# Substitutions in a minibinder for a response regulatory domain

The target is a response regulatory domain-containing protein from Bacteroidota.

Target sequence: MPTKPIVYIIDDDPGVVFLHEIIIQETKLTDHPESYTDAKKALDAILLNDRTDLKLLIFLDINMPKMNGWEFLNELNLKIKKADIKVVMVTSSLSRIDREKCKNYPIVIDFWEKPISEDQAILLQERYSDWFGTTS

Starting binder sequence: SEALRRRFQIAIANKQIDVADAKQDVDDHIAAYGTGGPKRKELEDKIHYHKVLQNILAAWQILYVRHQ

Computed backbone of the complex, before any changes:
């Protein structure tokens, strides 16, 4: 049977991380999201566990200090070899430039404004139900 | 639990400060540069950011009530 993805929440604002943890839990995406306020630490943890039976769903902020969301995506694309990854960009701005930039990254499946809504989380699970292993 | 309730209260209080700071940043911009001209896009971005923070705070307040 297919396994559920490991869900990462990456945002430098601890309050946003906590808010999104609760929403992710209440919508049943996972009981135990992996949360990071530092993008480099999240990247290191993901790369350490890269394997073929791993599915990752990443909720990724764009504007973060030290390593922003685009830099994170570039490093991830360069270095990940095995895991099956889907990314949702979650940002304070829905600029056309950032939306167009998402198209350069096939692993980015959607682009949302903060905060994550319960409806968006539910619809995501329905849209990718085969990948989530929730309809077989 | 009492610990979870306190985490909500702290998160809400911190976000209220963030909302107030973002509003002040909008007001400071207007005082320095007005509402138009070459910095109009920067002002629009600040106004939108303040709105996003208000939405985050509202989400927190709903969840707080739900977890009473």
């Amino acid at each position: 049977m297919p396994t559920k993805p490991i869900v990462y929440i990456i945002d430098d604002d601890p309050g946003v991380v906590f808010l999104h943890e609760i929403i992710i839990q209440e919508t049943k995406l996972t009981d135990h999201p992996e949360s990071y306020t530092d993008a480099k630490k999240a990247l290191d943890a993901i790369l350490l566990n890269d394997r073929t039976d791993l599915k990752l769903l990443i909720f990724l902020d764009i504007n973060m200090p030290k390593m922003n969301g685009w830099e994170f995506l570039n490093e991830l694309n360069l270095k990940i070899k095995k895991a099956d990854i889907k990314v949702v960009m979650v940002t304070s701005s829905l600029s056309r430039i950032d939306r167009e930039k998402c198209k350069n990254y096939p692993i980015v499946i959607d682009f949302w404004e903060k905060p994550i809504s319960e409806d968006q989380a539910i619809l995501l699970q329905e849209r990718y139900s085969d990948w989530f292993g929730t309809t077989s | 639990s009492e610990a979870l309730r306190r985490r909500f209260q702290i998160a809400i209080a911190n976000k209220q400060i963030d909302v107030a700071d973002a509003k002040q940043d909008v007001d400071d911009h207007i005082a320095a540069y007005g509402t138009g001209g070459p910095k109009r896009k920067e002002l629009e971005d600040k106004i939108h950011y303040h709105k996003v923070l208000q939405n985050i705070l509202a989400a927190w307040q709903i969840l707080y009530v739900r977890h009473q």

Nothing here was measured: every structure and every outcome is a computed prediction.

## The second helix and the target's Leu19 and Glu113

Trial 1 is I56V/W60K. The binder's Ile56 rests on target Leu19, Lys114 and Pro115, and its Trp60 on target Gly15, Phe18 and Leu19. Is the binder predicted to bind better with these substitutions?

Prediction: No, about the same. The binder shifts, leaving Val56 on target Leu19 alone, while Lys60 meets target Ile22 and forms salt bridges with Glu26 and Glu118. New polar contacts may offset the lost packing. The starting design remains the parent, the best design so far, on which each trial is built.

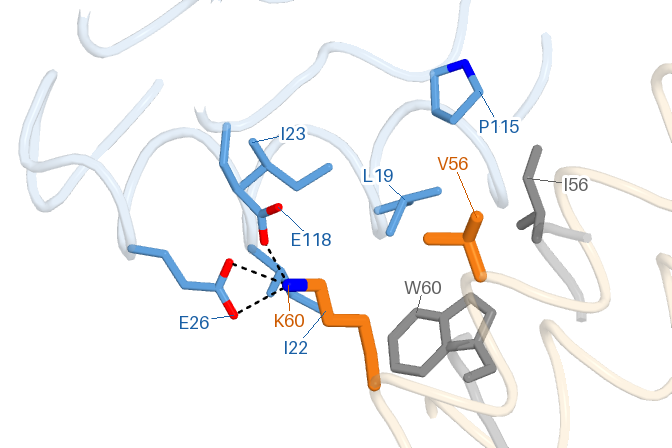
I56V/W60K near target Leu19, Ile22, Glu26 and Glu118, with the old binder laid onto the new pose, old side chains in gray, new ones in orange and target residues in blue. Dashes in these pictures mark polar contacts in a single prediction; a bond that most other predictions lack is treated as absent in the text.

Trial 2, I56Y, puts an aromatic ring where the binder's isoleucine meets target Leu19, Lys114 and Pro115. Could you say whether this is expected to favour binding?

Prediction: No, it is strongly unfavourable. Tyr56 keeps those neighbours and adds target Val16, but the binder loses contacts with target Asp13, and its Tyr49 leaves target Ser92. The ring is probably too bulky to fit without disturbing the rest of the interface.

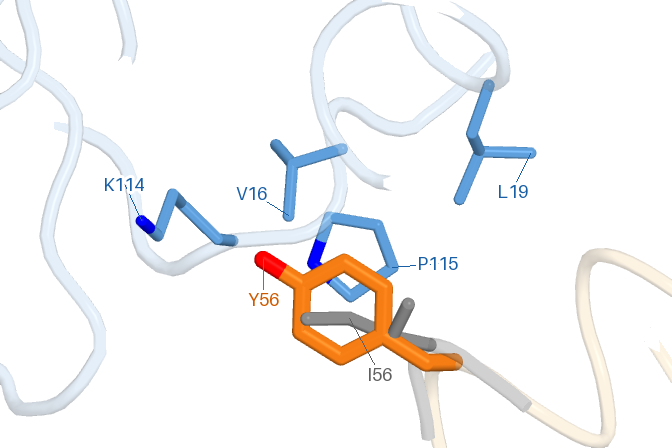
I56Y with target Val16, Leu19, Lys114 and Pro115.

Trial 3, A59E, replaces a small binder residue lying against target Leu19. What does it do to the computed affinity?

Prediction: It lowers it sharply. No reliable bound arrangement emerges, so there are no new contacts to describe. A likely cause is the cost of pressing a longer, charged side chain against a hydrophobic surface, away from water.

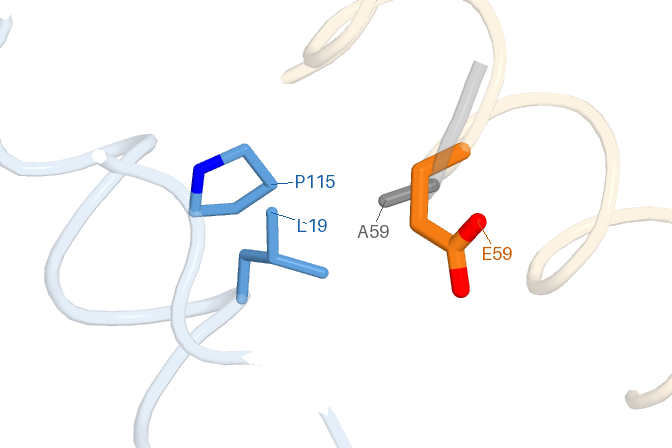
A59E with target Leu19 and Pro115.

Trial 4 is H48Y. The binder's His48 hydrogen-bonds to target Glu113 and to the backbone of target Ser92. Does the modelled binder bind better with tyrosine?

Prediction: No, about the same. Tyr48 keeps the bond to Glu113 and spreads over target Ser92, Ser93 and Leu94, and binder Lys51 gains a salt bridge to Glu113. These gains may only repay the lost backbone hydrogen bond.

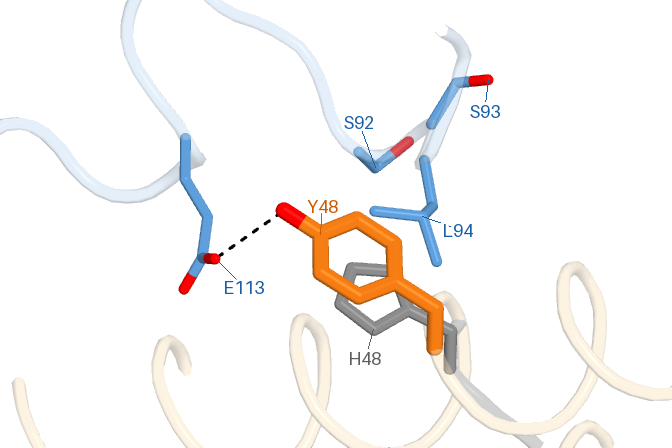
H48Y with target Ser92, Ser93, Leu94 and Glu113.

## Along the target helix from Pro14 to Glu26

Trial 5, A11E, lengthens a binder residue that only grazes target Phe18. Is this expected to be a favourable change for binding?

Prediction: Yes, favourable, and A11E joins the parent. Glu11 settles against Phe18, as does binder Phe8, while binder Trp60 leaves target Gly15. Glutamate has a nonpolar stem beneath its charge, which plausibly fills space that alanine leaves empty.

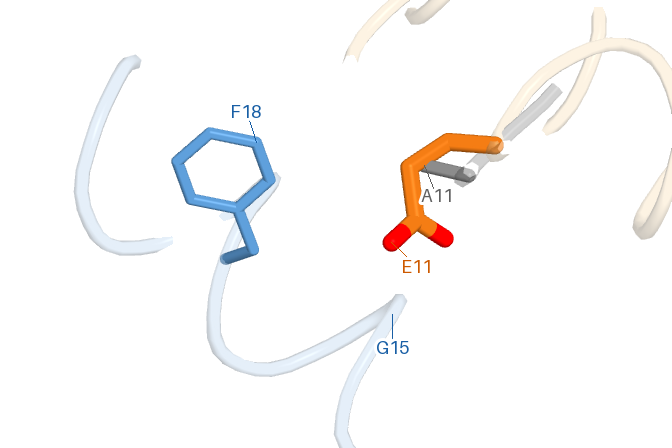
A11E with target Gly15 and Phe18.

Trial 6, L63H, alters the binder leucine that sits on target Ile22. What happens to the predicted affinity?

Prediction: It falls. His63 touches target Ile22 and Ile23 and hydrogen-bonds to target Glu26, but binder His67 loses its own bond to Glu26. The hydrogen bond is thus merely relocated, and a polar ring probably suits the isoleucines less well than leucine does.

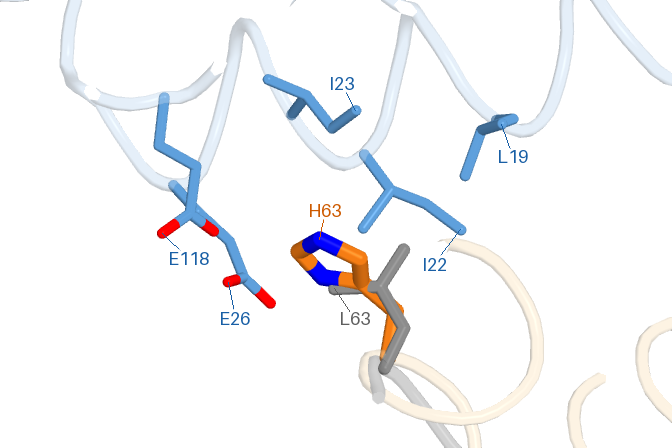
L63H with target Ile22, Ile23 and Glu26.

Trial 7 is K15I/W60L. In the parent, Lys15 forms a salt bridge with target Asp13, and Trp60 covers target Phe18, Leu19 and Ile22. Is binding predicted to improve?

Prediction: Yes, and both substitutions are carried forward. Ile15 only brushes Asp13, and Leu60 lies on Phe18 and Leu19. Binder Leu4 now meets Phe18, while binder Glu11 reaches target Pro14 and hydrogen-bonds to the backbone of target Gly15. The smaller side chains may let the first helix seat more closely, though neither substitution can be credited alone.

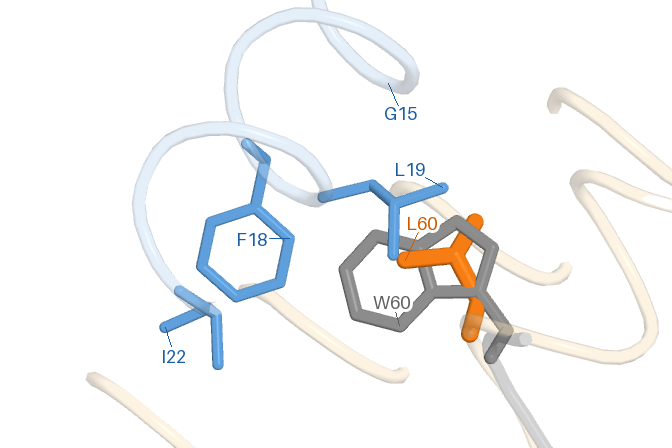
W60L with target Gly15, Phe18, Leu19 and Ile22.

Trial 8, N14R, changes a binder asparagine that has no lasting contact with the target. Would you expect it to favour binding?

Prediction: It is neutral, and the parent keeps Asn14. Arg14 reaches target Pro14, but a flexible side chain touching the rim of the interface probably contributes little.

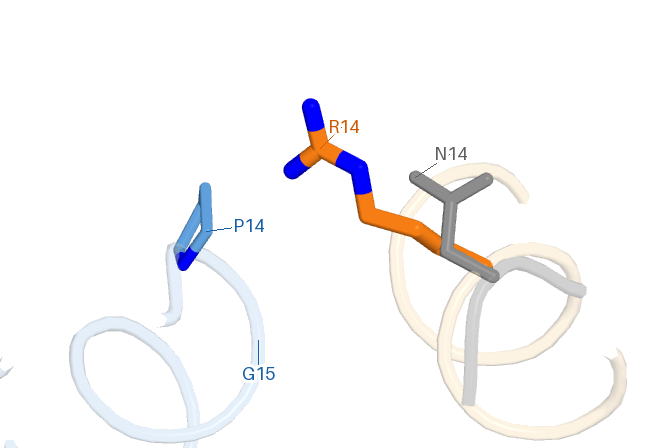
N14R with target Pro14 and Gly15.

Trial 9 is N55Y/L60M. Binder Asn55 is at the edge of contact with target Pro115, and binder Leu60 rests on target Phe18 and Leu19. What does the pair do to the modelled affinity?

Prediction: It lowers it. Tyr55 leans on Pro115, and Met60 keeps Leu19 but exchanges Phe18 for target Gly15. Binder Glu11 also loses target Pro14, and binder Ile56 loses target Val16. Looser central packing may outweigh the gains, but either substitution could be responsible.

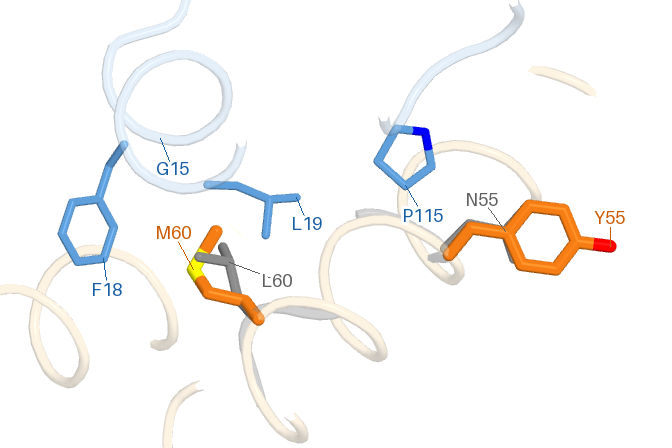
N55Y/L60M with target Gly15, Phe18, Leu19 and Pro115.

Trial 10, E11D, shortens the binder glutamate that touches target Pro14, Gly15 and Phe18 and hydrogen-bonds to the Gly15 backbone. Is the binder predicted to bind better?

Prediction: No, worse. Asp11 still touches Gly15 and Phe18, but loses Pro14 and the hydrogen bond. Since the charge is unchanged, and alanine also does less well than glutamate, reach appears to be what matters here.

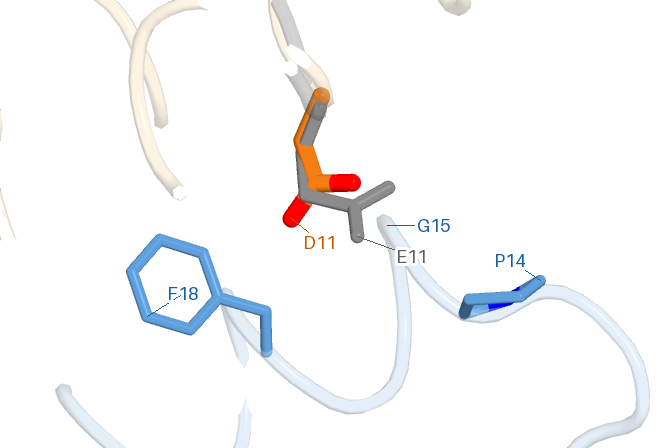
E11D with target Pro14, Gly15 and Phe18.

## The target's acidic edge at Glu26 and Glu118

Trial 11, H67N, replaces the binder histidine that hydrogen-bonds to target Glu26. Could you say whether the computed effect on binding is favourable?

Prediction: It is neither favourable nor harmful, so His67 stays. Asn67 also hydrogen-bonds to Glu26, which suggests that an amide can stand in for the histidine ring as a donor.

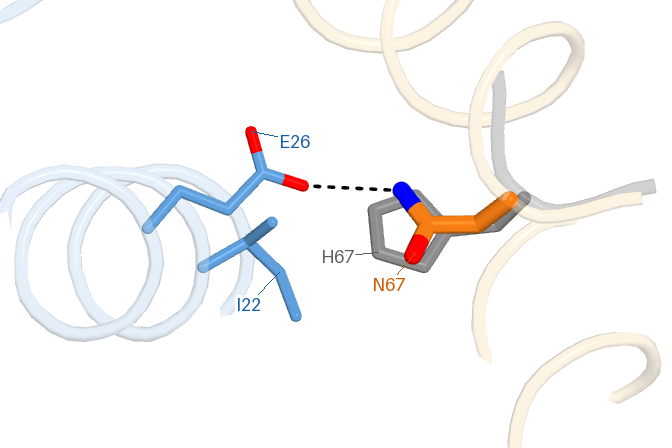
H67N with target Ile22 and Glu26.

Trial 12 is R66N. The binder's Arg66 forms salt bridges with target Glu26 and Glu118. How does the predicted affinity respond?

Prediction: It drops. Asn66 makes no persistent contact with the target, and although binder Phe8 regains target Ile22, this does not compensate. Asparagine presumably lacks both the length and the positive charge needed to engage these carboxylates.

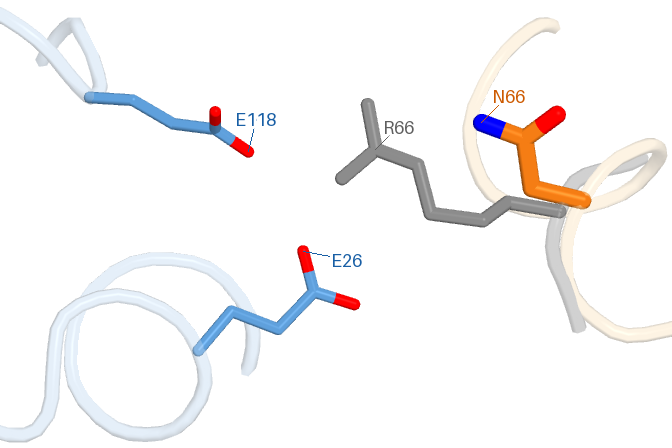
R66N with target Glu26 and Glu118.

## The first helix and the target's Phe18

Trial 13, L4I/R7L, changes two binder residues that both lie against target Phe18. Does the modelled binder bind better?

Prediction: No, worse. Leu7 stays on Phe18, but Ile4 scarcely reaches it. Isoleucine branches closer to the backbone than leucine, which may spoil the fit, and the loss of arginine's length or charge may also matter. The trial does not separate these effects.

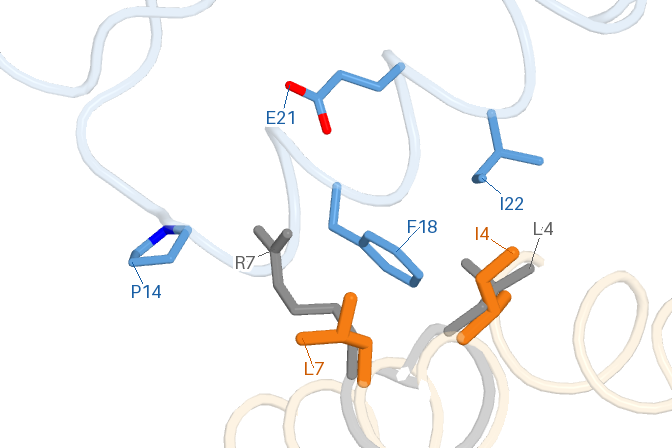
L4I/R7L with target Pro14, Phe18, Glu21 and Ile22.

Trial 14, A3E, adds a charge at a binder position with no regular target partner. Is it predicted to be favourable for binding?

Prediction: It is neutral and is not kept. Glu3 finds no partner either, and probably points into solvent, where its charge is easily accommodated.

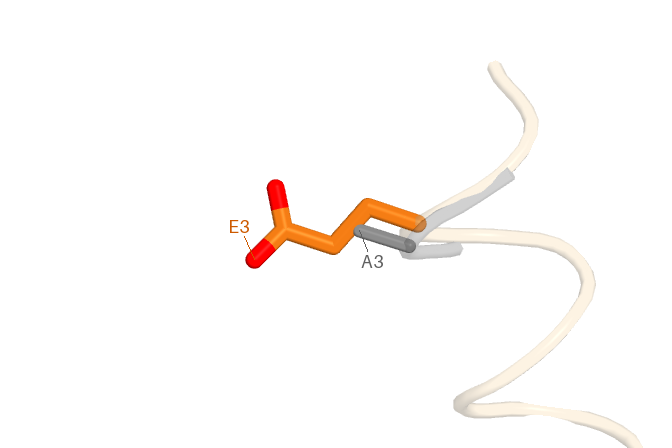
A3E, with no target residue near enough to be drawn.

Trial 15, F8W, enlarges a binder ring that rests against target Phe18. What does this do to the computed affinity?

Prediction: It lowers it. Trp8 keeps Phe18 and reaches target Ile22, but binder Leu63 loses its hold on Ile22. The larger ring seems to gain its contact at the expense of a useful neighbour.

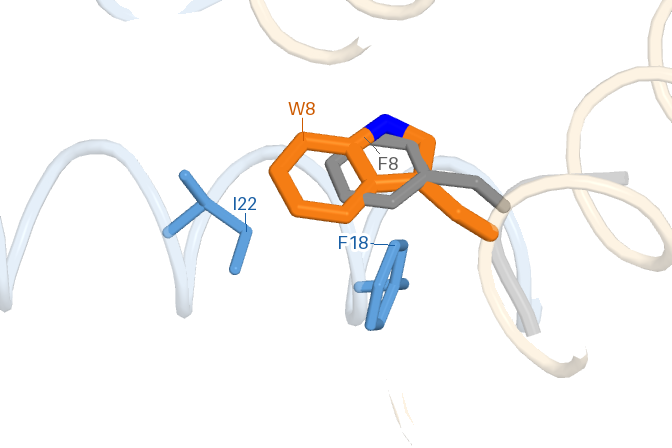
F8W with target Phe18 and Ile22.

Trial 16, I17R, replaces a binder isoleucine that makes no sustained contact with the target. Is binding expected to be better with arginine?

Prediction: No, about the same, and Ile17 stays. Arg17 does not engage the target either, which probably explains why so large a change in chemistry matters so little.

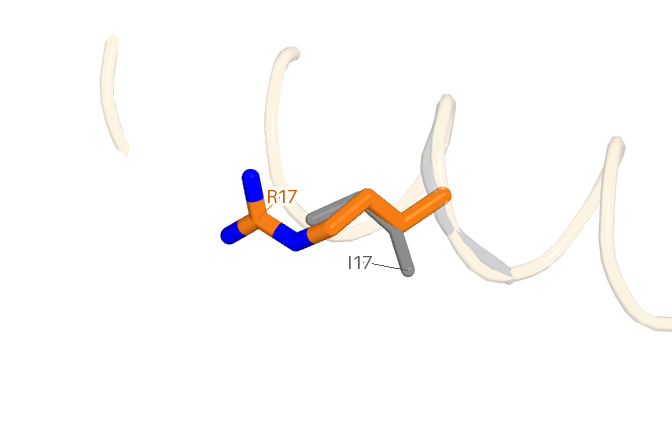
I17R, with no target residue close enough to appear.

Trial 17, R7Y, exchanges the binder arginine lying along target Phe18 for an aromatic residue. Would you expect the change to favour binding?

Prediction: No, it is highly unfavourable. Tyr7 still touches Phe18, so the contacts do not explain the result. Arginine's flexibility, or its charge near target Glu21, may matter, which would also fit the decline when leucine occupies this position in trial 13.

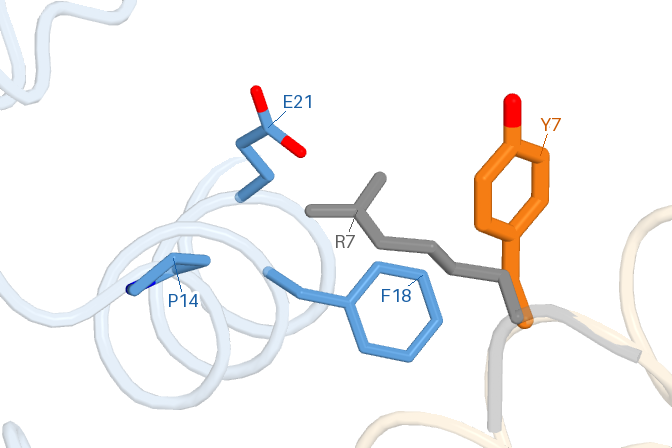
R7Y with target Pro14, Phe18 and Glu21.

## The target's polar rim at Ser92, Glu26 and Asp13

Trial 18 is Y49N/H67R. Binder Tyr49 rests on target Ser92, and binder His67 hydrogen-bonds to target Glu26. What is the effect on the predicted affinity?

Prediction: It goes down. Arg67 forms a salt bridge with Glu26, while Asn49 loses touch with the target. The lost packing on Ser92 is a plausible cause, since position 67 tolerates asparagine, but arginine there is never tested alone.

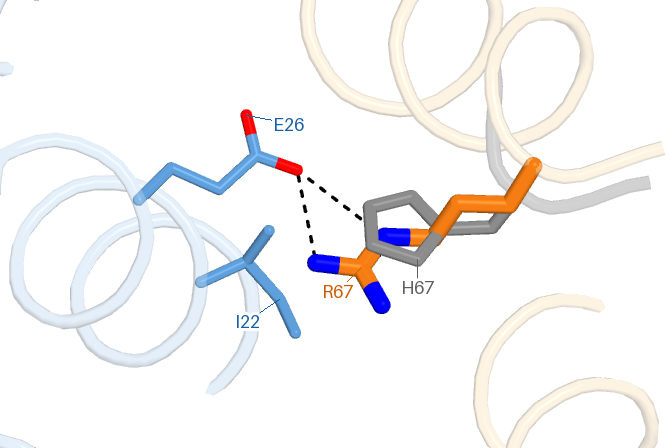
H67R with target Ile22 and Glu26.

Trial 19, D18E, lengthens a binder aspartate that sits close to the like charge of target Asp13. Is the binder predicted to bind better?

Prediction: Yes, better, and D18E is kept. Glu18 remains near Asp13, so the contacts offer no clear explanation. The longer side chain may position its charge more comfortably, or glutamate's greater preference for helices may steady the binder.

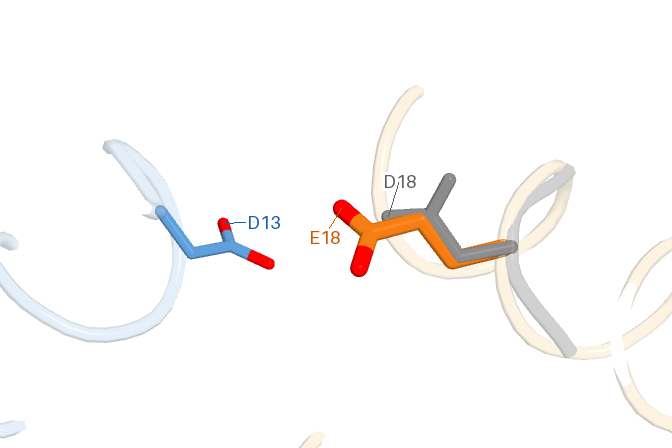
D18E with target Asp13.

## What this target wants from a binder

The best design overall carries A11E/K15I/D18E/W60L. It is predicted to bind far better than the starting design, and its interface is modelled with confidence.

Final binder sequence: SEALRRRFQIEIANIQIEVADAKQDVDDHIAAYGTGGPKRKELEDKIHYHKVLQNILAALQILYVRHQ

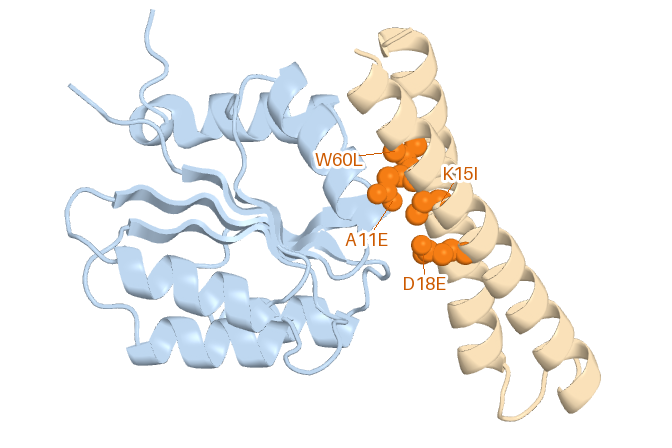
The whole final complex, with the target in pale blue, the binder in pale orange and the side chains that differ from the start as orange spheres.

The predictions favour closely fitted packing over the target's Phe18, Leu19 and Ile22. On the binder's second helix, this means a small Ala59 and medium-sized aliphatic residues at Ile56, Leu60 and Leu63. On its first helix, Leu4, Arg7 and Phe8 gather around target Phe18, while Glu11 is long enough to hydrogen-bond to the backbone of target Gly15. Binder Ile15 also rests on Gly15 in the final design, although its benefit is seen only together with Leu60.

Around this core, the predictions favour a long, positive side chain at binder position 66 for target Glu26 and Glu118, and glutamate over aspartate at binder position 18. Hydrogen-bond donors at binder positions 48 and 67 serve target Glu113 and Glu26 respectively, with some freedom of choice. Binder Tyr49 is probably worth keeping against target Ser92.

The predictions argue against larger rings at binder positions 8 and 56, tyrosine at 7, glutamate at 59, histidine at 63, and shorter side chains at 11 and 66. The substitutions tried at binder positions 3, 14 and 17 make little difference. An added contact is no guarantee of better predicted binding, especially when it displaces one that a neighbour already makes.